Scientist: What surface of the target does this antibody cover? The target is an HPt domain-containing protein from Bacteroidota, possibly just one domain of it.

Target sequence: MSLIDLTFLQGFTKGDNAKMKKYISMFLDIAPKSITDMEAMNQEKRYDELKVVAHSLKPQVSYMGIKHLETNIKEIELFAGSKTNTEQLAEKIAYFKTECTKACEELSSAASKL

Starting antibody Fv: VH: EVQLVESGGGLVQPGKSLKLSCEASGFTFSSYNMHWVRQAPGRGLESVAYIYALSSQTKYADAVKGRFTVSRDNAKNLLFLQMNILKSEDTAMYYCARRFNAFDYWGQGTMVTVSS VL: DIQMTQSPSSLPASLGDRVTINCQASQDIDFFLNWYQQKPGKAPKLLIYYADNLADGVPSRFSGSGSGRDSSFTISSLESEDIGSYYCQQNFGIPATFGPGTKLEIK

Computed backbone of the complex, before any changes:
Amino acid sequence: MSLIDLTFLQGFTKGDNAKMKKYISMFLDIAPKSITDMEAMNQEKRYDELKVVAHSLKPQVSYMGIKHLETNIKEIELFAGSKTNTEQLAEKIAYFKTECTKACEELSSAASKL
Amino acid sequence: EVQLVESGGGLVQPGKSLKLSCEASGFTFSSYNMHWVRQAPGRGLESVAYIYALSSQTKYADAVKGRFTVSRDNAKNLLFLQMNILKSEDTAMYYCARRFNAFDYWGQGTMVTVSS
Amino acid sequence: DIQMTQSPSSLPASLGDRVTINCQASQDIDFFLNWYQQKPGKAPKLLIYYADNLADGVPSRFSGSGSGRDSSFTISSLESEDIGSYYCQQNFGIPATFGPGTKLEIK
Repeated sequence: MSLIDLTFLQGFTKGDNAKMKKYISMFLDIAPKSITDMEAMNQEKRYDELKVVAHSLKPQVSYMGIKHLETNIKEIELFAGSKTNTEQLAEKIAYFKTECTKACEELSSAASKL
Repeated sequence: EVQLVESGGGLVQPGKSLKLSCEASGFTFSSYNMHWVRQAPGRGLESVAYIYALSSQTKYADAVKGRFTVSRDNAKNLLFLQMNILKSEDTAMYYCARRFNAFDYWGQGTMVTVSS
Repeated sequence: DIQMTQSPSSLPASLGDRVTINCQASQDIDFFLNWYQQKPGKAPKLLIYYADNLADGVPSRFSGSGSGRDSSFTISSLESEDIGSYYCQQNFGIPATFGPGTKLEIK
């Protein structure tokens, strides 16, 4: 079904469609670069930087209502920060990339209808 | 270094078509939303078409809807603008622009002149 | 679409002057306003993003301020290389829209 839930964002912006569109637009700008950064940082074993990127993505994923990515991004942050289970990071980042890309399609469509 | 190089401009007659290209280098092209921005001679700037990095959606200025189509080939680092049914008011310098927070890098432009 | 206006449209000034360009949006755009410089025959160059942040490599004599509907751009001490046109641009709404420009000329 839907990969996104804008109910939280609607409450946060008090139903202001212009603000909702802007927050969605900001996520659409940031997400693709963040994904590329996470991939490169993991490949280069730059785990402290990967933790920082994953940390910044947590609230953004939550605000866009992409519920199935909340645990995924938390695990990326945790594994990068603790430097444990790092062999799982490539798969978790690939999952984030795939699902975030699908969510961004829904987000851009929803924003165009506001 | 970030570079954007437009090509494909020229002199065309009204009603004809033209396809612009923009070759990107020095950055991960597939990670950025991209825009076409035009400037008529002696006039201001107008964003006419843009394409998202993570969505199939495209957006157009009202003046070009139905006539222009923006597309990208991420494997080749190319952005395109197909311009159909050209009008004299489409005469402008056409810039390829990258968006992150703002239009942070621009090409040098390619000139399109639509004249009988 | 969000309409942008600028004043003045043309600004003759002397070297060393403090110059200010104003920009107004047709609705509240918060701080999501950018400034560009365009020299004759060249592509625009980003100077200021999100009202008051200098882009990389931009001299500190350039600054911006404002929020809501009103923003301003200032050059603290005009230099000869600052000749050109200056454009504000909002990216709060879609489509992004530009002001009509201000042509800065050295007397």

Colleague: It covers a helical face where charged residues, including Lys22, Asp29, Lys33 and Glu105, lie among nonpolar ones such as Met26, Leu28 and Pro32. I mark antibody residues HC for heavy chain or LC for light chain, numbered sequentially along each; residues without a chain label are the target's. All structures and binding outcomes here come from a model, and none is measured.

Scientist: What does HC Q57S do?

Colleague: HC Gln57, in CDR-H2, rests against Ser108. With serine, predicted binding is sharply reduced relative to the starting design, our template. The model finds no reliable placement for this mutant, so I can only infer that serine is too short to keep that contact.

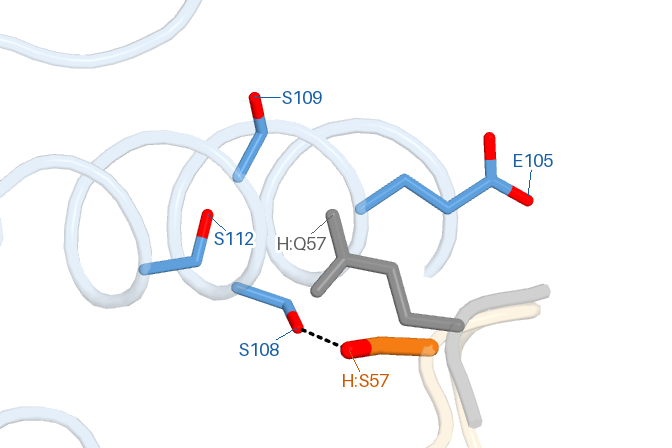
HC Q57S near target Ser108 and Ser112, with the old side chain gray, the new one orange and target residues blue. In every panel, a dashed line is a polar contact in that particular model; some don't hold up in repeat predictions, and the text doesn't count them.

Scientist: And HC S55T, in the same loop?

Colleague: HC Ser55 hydrogen-bonds to Glu105 and Ser108 and sits against the glutamate. The modelled interaction gets much weaker, and the bound arrangement becomes uncertain. Threonine keeps a hydroxyl, so its extra methyl may crowd the site or turn that hydroxyl away.

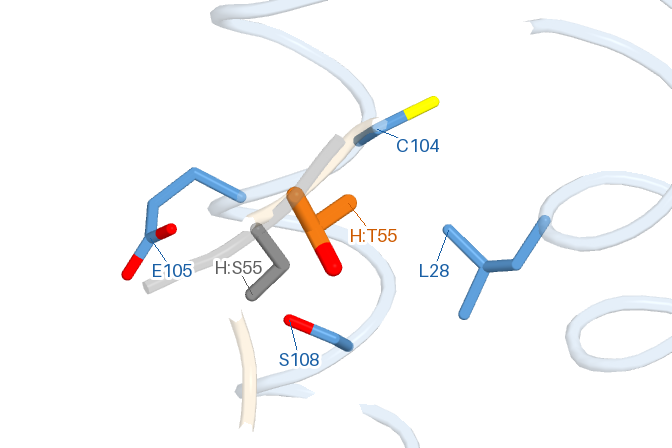
HC S55T overlaid on the template's pose, with target Glu105 and Ser108.

Scientist: What about HC S55Y?

Colleague: This puts an aromatic ring where serine meets Glu105 and Ser108. It comes out far behind the template in the prediction, without a dependable structure. Tyrosine's hydroxyl probably reaches too far to reproduce serine's bonds.

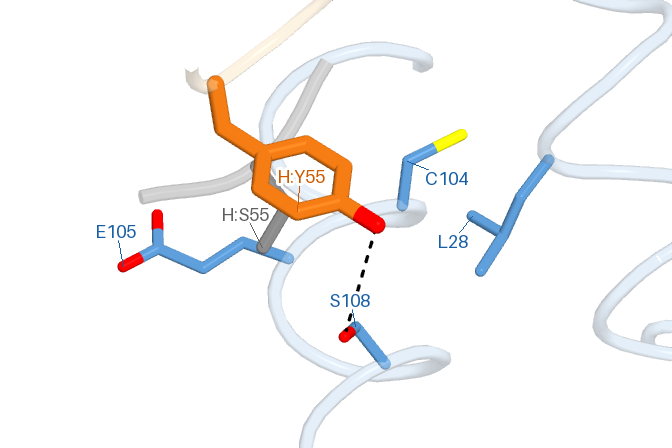
HC S55Y with target Leu28, Glu105 and Ser108.

Scientist: How does HC S56N fare?

Colleague: HC Ser56 hydrogen-bonds to Glu105 through both backbone and side chain. Predicted affinity decreases steeply. No new contacts can be trusted, but the longer asparagine may be unable to grip the glutamate together with the backbone.

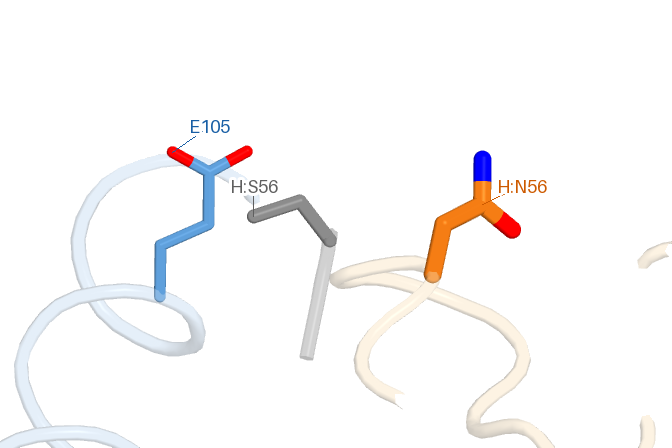
HC S56N beside target Glu105.

Scientist: And asparagine next door, HC S55N?

Colleague: It replaces the hydroxyl bonded to Glu105 and Ser108 with an amide. That is predicted to be severely damaging, and the placement is again unresolved. Three different, larger replacements all lose, suggesting that serine's small size matters along with its hydrogen bonding.

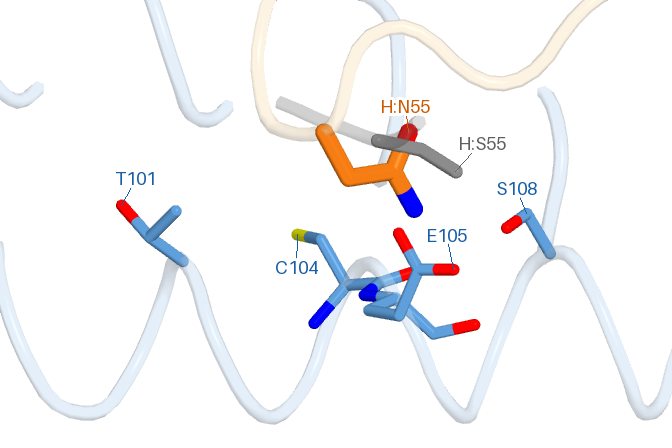
HC S55N superimposed on the template's pose, near target Glu105 and Ser108.

Scientist: What happens with HC F100N + LC F92Q?

Colleague: HC Phe100, in CDR-H3, leans on Lys33, while LC Phe92, in CDR-L3, covers Ala18, Lys19 and Lys22. Predicted binding is greatly reduced, with no convincing complex. Rings can lie along lysine's hydrocarbon stem, and amides may do that poorly, but the loss cannot be assigned to either substitution alone.

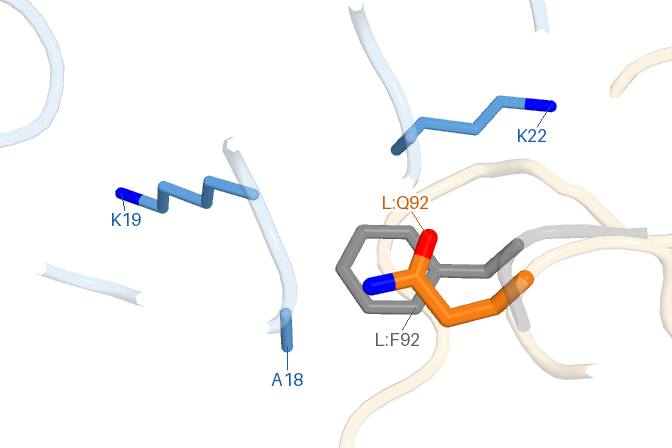
LC F92Q overlaid on the template's pose, with target Ala18, Lys19 and Lys22.

Scientist: And HC L54E + HC R99K?

Colleague: HC Leu54, in CDR-H2, nestles among Ala31, Pro32, Thr101 and Cys104. HC Arg99, in CDR-H3, forms a salt bridge with Asp29. The pair falls far behind in the prediction and has no reliable orientation. Burying a carboxylate in a mostly nonpolar patch could be costly, and lysine lacks arginine's hydrogen-bonding geometry. Either or both may be responsible.

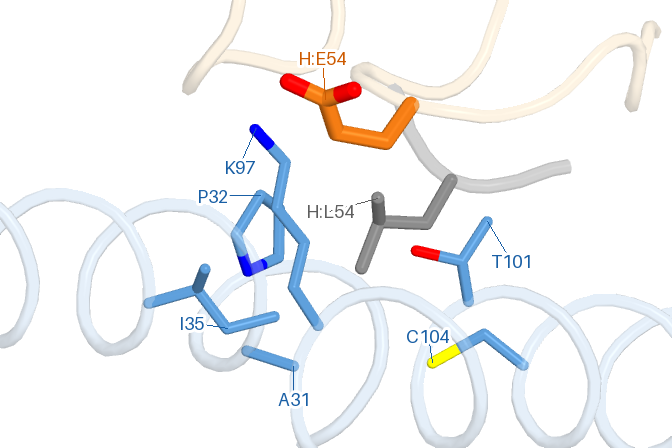
HC L54E among target Ala31, Pro32, Thr101 and Cys104.

Scientist: What about HC F100D + HC F103L?

Colleague: HC Phe100 lies against Lys33, whereas HC Phe103, also in CDR-H3, has no consistent target contact. Predicted affinity increases, and this mutant becomes the template. HC Asp100 forms a salt bridge with Lys33, and HC Leu103 stays out of regular contact. HC Ser31 also gains contact with Lys33, and HC Tyr50 hydrogen-bonds to Asp29. Charge pairing is a plausible contributor, though the leucine might help by adjusting the loop.

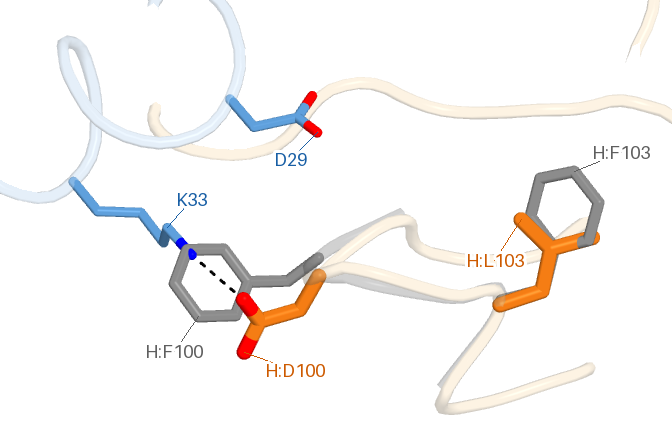
HC F100D + HC F103L with target Asp29 and Lys33.

Scientist: On that template, what does HC S31E + LC F32D do?

Colleague: HC Ser31, in CDR-H1, touches Lys33 and hydrogen-bonds to Thr36. LC Phe32, in CDR-L1, lies across Lys22 and Met26. The modelled interaction gets far weaker, leaving no trustworthy contacts. Although both acids would be near lysines, crowding by glutamate or loss of the ring may outweigh any attraction.

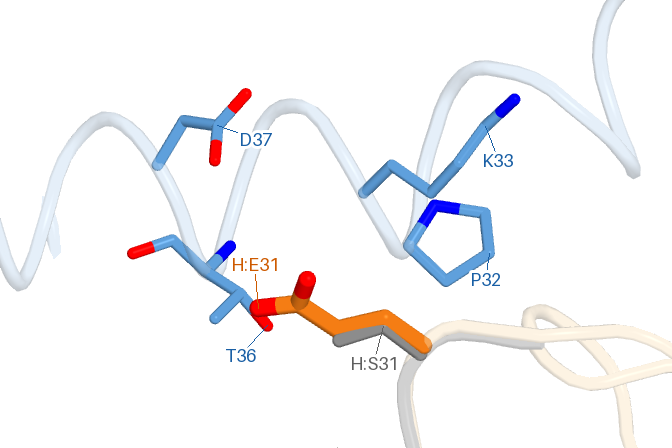
HC S31E placed on the template's pose, near target Lys33, Thr36 and Asp37.

Scientist: How about LC N91Y?

Colleague: LC Asn91, in CDR-L3, hydrogen-bonds to Lys22 through its backbone. Predicted binding is reduced. Tyrosine keeps that bond, and HC Arg99 gains one to Ser25, but HC Tyr50 loses its bond to Asp29. The bulky ring may shift neighbouring heavy-chain residues.

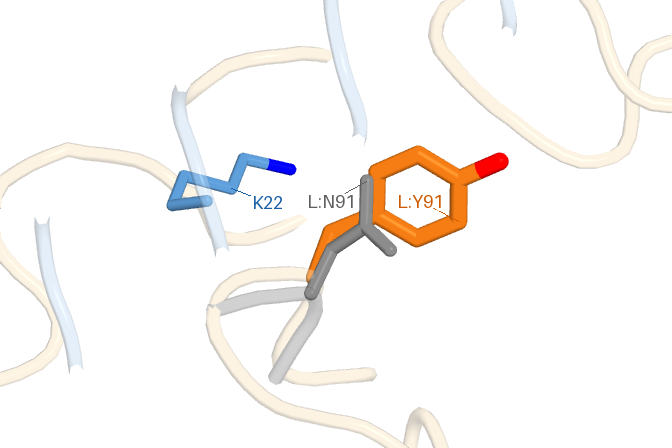
LC N91Y beside target Lys22.

Scientist: What does LC F32E do by itself?

Colleague: It exchanges the ring over Lys22 and Met26 for an acid, and comes out behind in the prediction. Glutamate still touches Lys22 and adds a salt bridge to it, but the Met26 contact disappears, as does the bond from HC Tyr50 to Asp29. The new charge pair apparently fails to repay those losses.

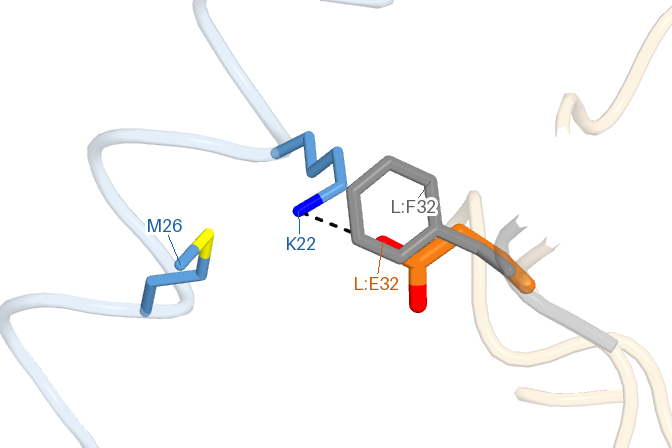
LC F32E with target Lys22 and Met26.

Scientist: And the neutral counterpart, LC F32Q?

Colleague: Here an amide takes the ring's place at Lys22 and Met26. Predicted affinity decreases. Glutamine contacts only Lys22, and LC Asn91 loses its backbone bond to that lysine, although a close approach between the positive HC Arg99 and Lys22 is relieved. Both glutamate and glutamine give up Met26, suggesting that this nonpolar contact matters.

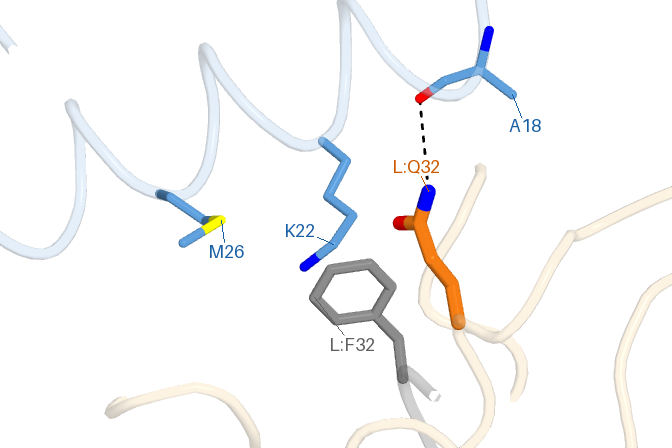
LC F32Q near target Ala18, Lys22 and Met26.

Scientist: What happens with LC Y50S?

Colleague: LC Tyr50, in CDR-L2, only grazes Met26. The substitution is predicted to be advantageous and joins the template. Serine makes no lasting target contact, so the contacts do not explain the gain.

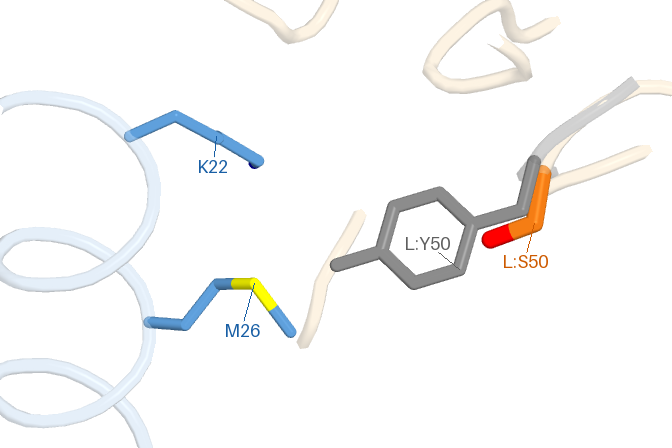
LC Y50S with target Lys22 and Met26.

Scientist: And LC N91D?

Colleague: LC Asn91 offers Lys22 a backbone hydrogen bond. With aspartate, the modelled interaction gets stronger, and this is carried forward. The backbone bond remains and a salt bridge to Lys22 appears. Unlike tyrosine, aspartate is about asparagine's size, so it probably adds attraction with little disturbance.

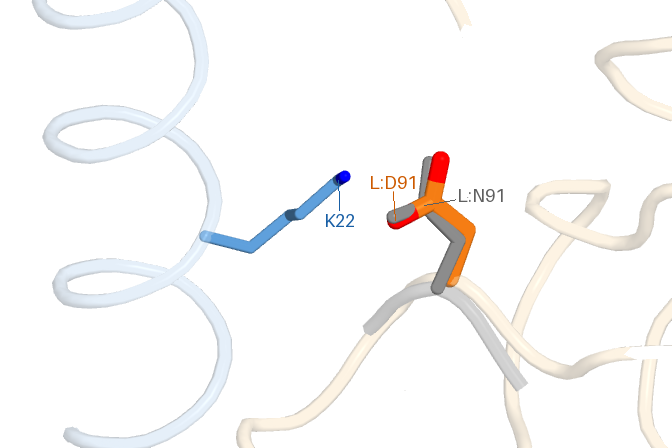
LC N91D beside target Lys22.

Scientist: How does HC R99N compare?

Colleague: HC Arg99 lies against Asp29 and forms a salt bridge with it, but also sits near the like-charged Lys22. Asparagine is predicted to be highly damaging. It makes only a hydrogen bond to Asp29, and LC Asp91 loses its salt bridge to Lys22. Arginine's reach and charge seem worth more than the nearby repulsion costs.

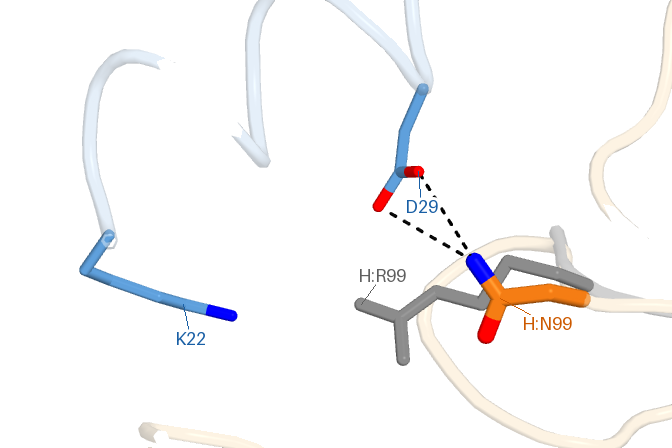
HC R99N with target Lys22 and Asp29.

Scientist: What about HC S31G?

Colleague: In the current template, HC Ser31 hydrogen-bonds to Thr36. Predicted binding is improved, and glycine is kept. The Thr36 bond gives way to a backbone-to-backbone hydrogen bond with Lys33. Removing the side chain may let the loop settle closer to the helix, which would also fit the poor prediction for the pair containing glutamate here.

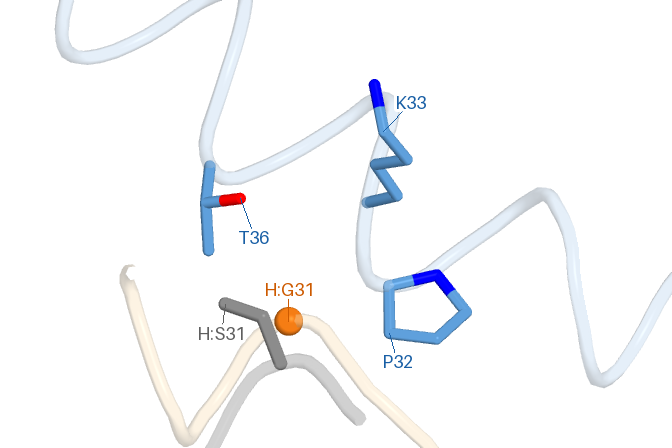
HC S31G near target Pro32, Lys33 and Thr36.

Scientist: Which design is best overall?

Colleague: The one carrying HC S31G + HC F100D + HC F103L + LC Y50S + LC N91D. It comes out far ahead of the start in the prediction, with a confidently modelled interface.

Its sequence is: VH: EVQLVESGGGLVQPGKSLKLSCEASGFTFSGYNMHWVRQAPGRGLESVAYIYALSSQTKYADAVKGRFTVSRDNAKNLLFLQMNILKSEDTAMYYCARRDNALDYWGQGTMVTVSS VL: DIQMTQSPSSLPASLGDRVTINCQASQDIDFFLNWYQQKPGKAPKLLIYSADNLADGVPSRFSGSGSGRDSSFTISSLESEDIGSYYCQQDFGIPATFGPGTKLEIK

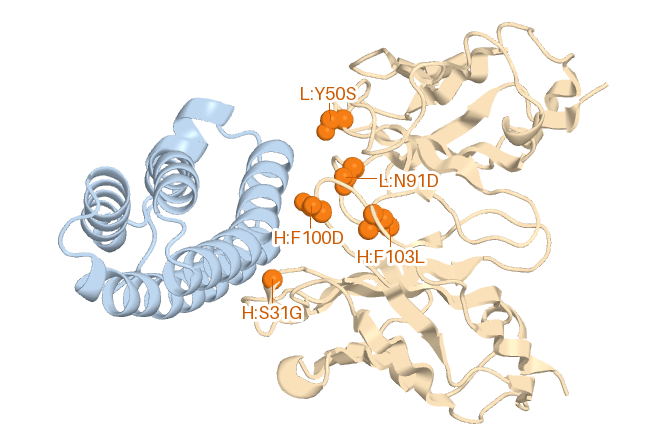
The whole final complex, with the target pale blue, the binder pale orange and side chains that differ from the start as orange spheres.

Scientist: So what does this target want from a binder?

Colleague: The predictions favor keeping CDR-H2 intact: small hydroxyl side chains at HC Ser55 and HC Ser56 for Glu105, and the longer HC Gln57 against Ser108. Nonpolar HC Leu54 suits the patch around Pro32, though its only replacement comes in a pair.

They also favor complementary charges, with HC Arg99 at Asp29 and LC Asp91 at Lys22. That lysine is flanked by the rings of LC Phe32, which also covers Met26, and LC Phe92, for which the evidence is less direct. Small residues are preferred at HC Gly31 and LC Ser50. HC Asp100 and HC Leu103 are favored together, but the salt bridge to Lys33 is not among the final design's contacts; there, HC Gly31 and HC Tyr32 meet that lysine.

The predictions argue against enlarging the CDR-H2 serines, putting a bulky ring at LC position 91, shortening HC Arg99, or trading well-seated nonpolar side chains for polar ones merely because a lysine is close. Added charge has its clearest predicted benefit where the existing shape and contacts survive.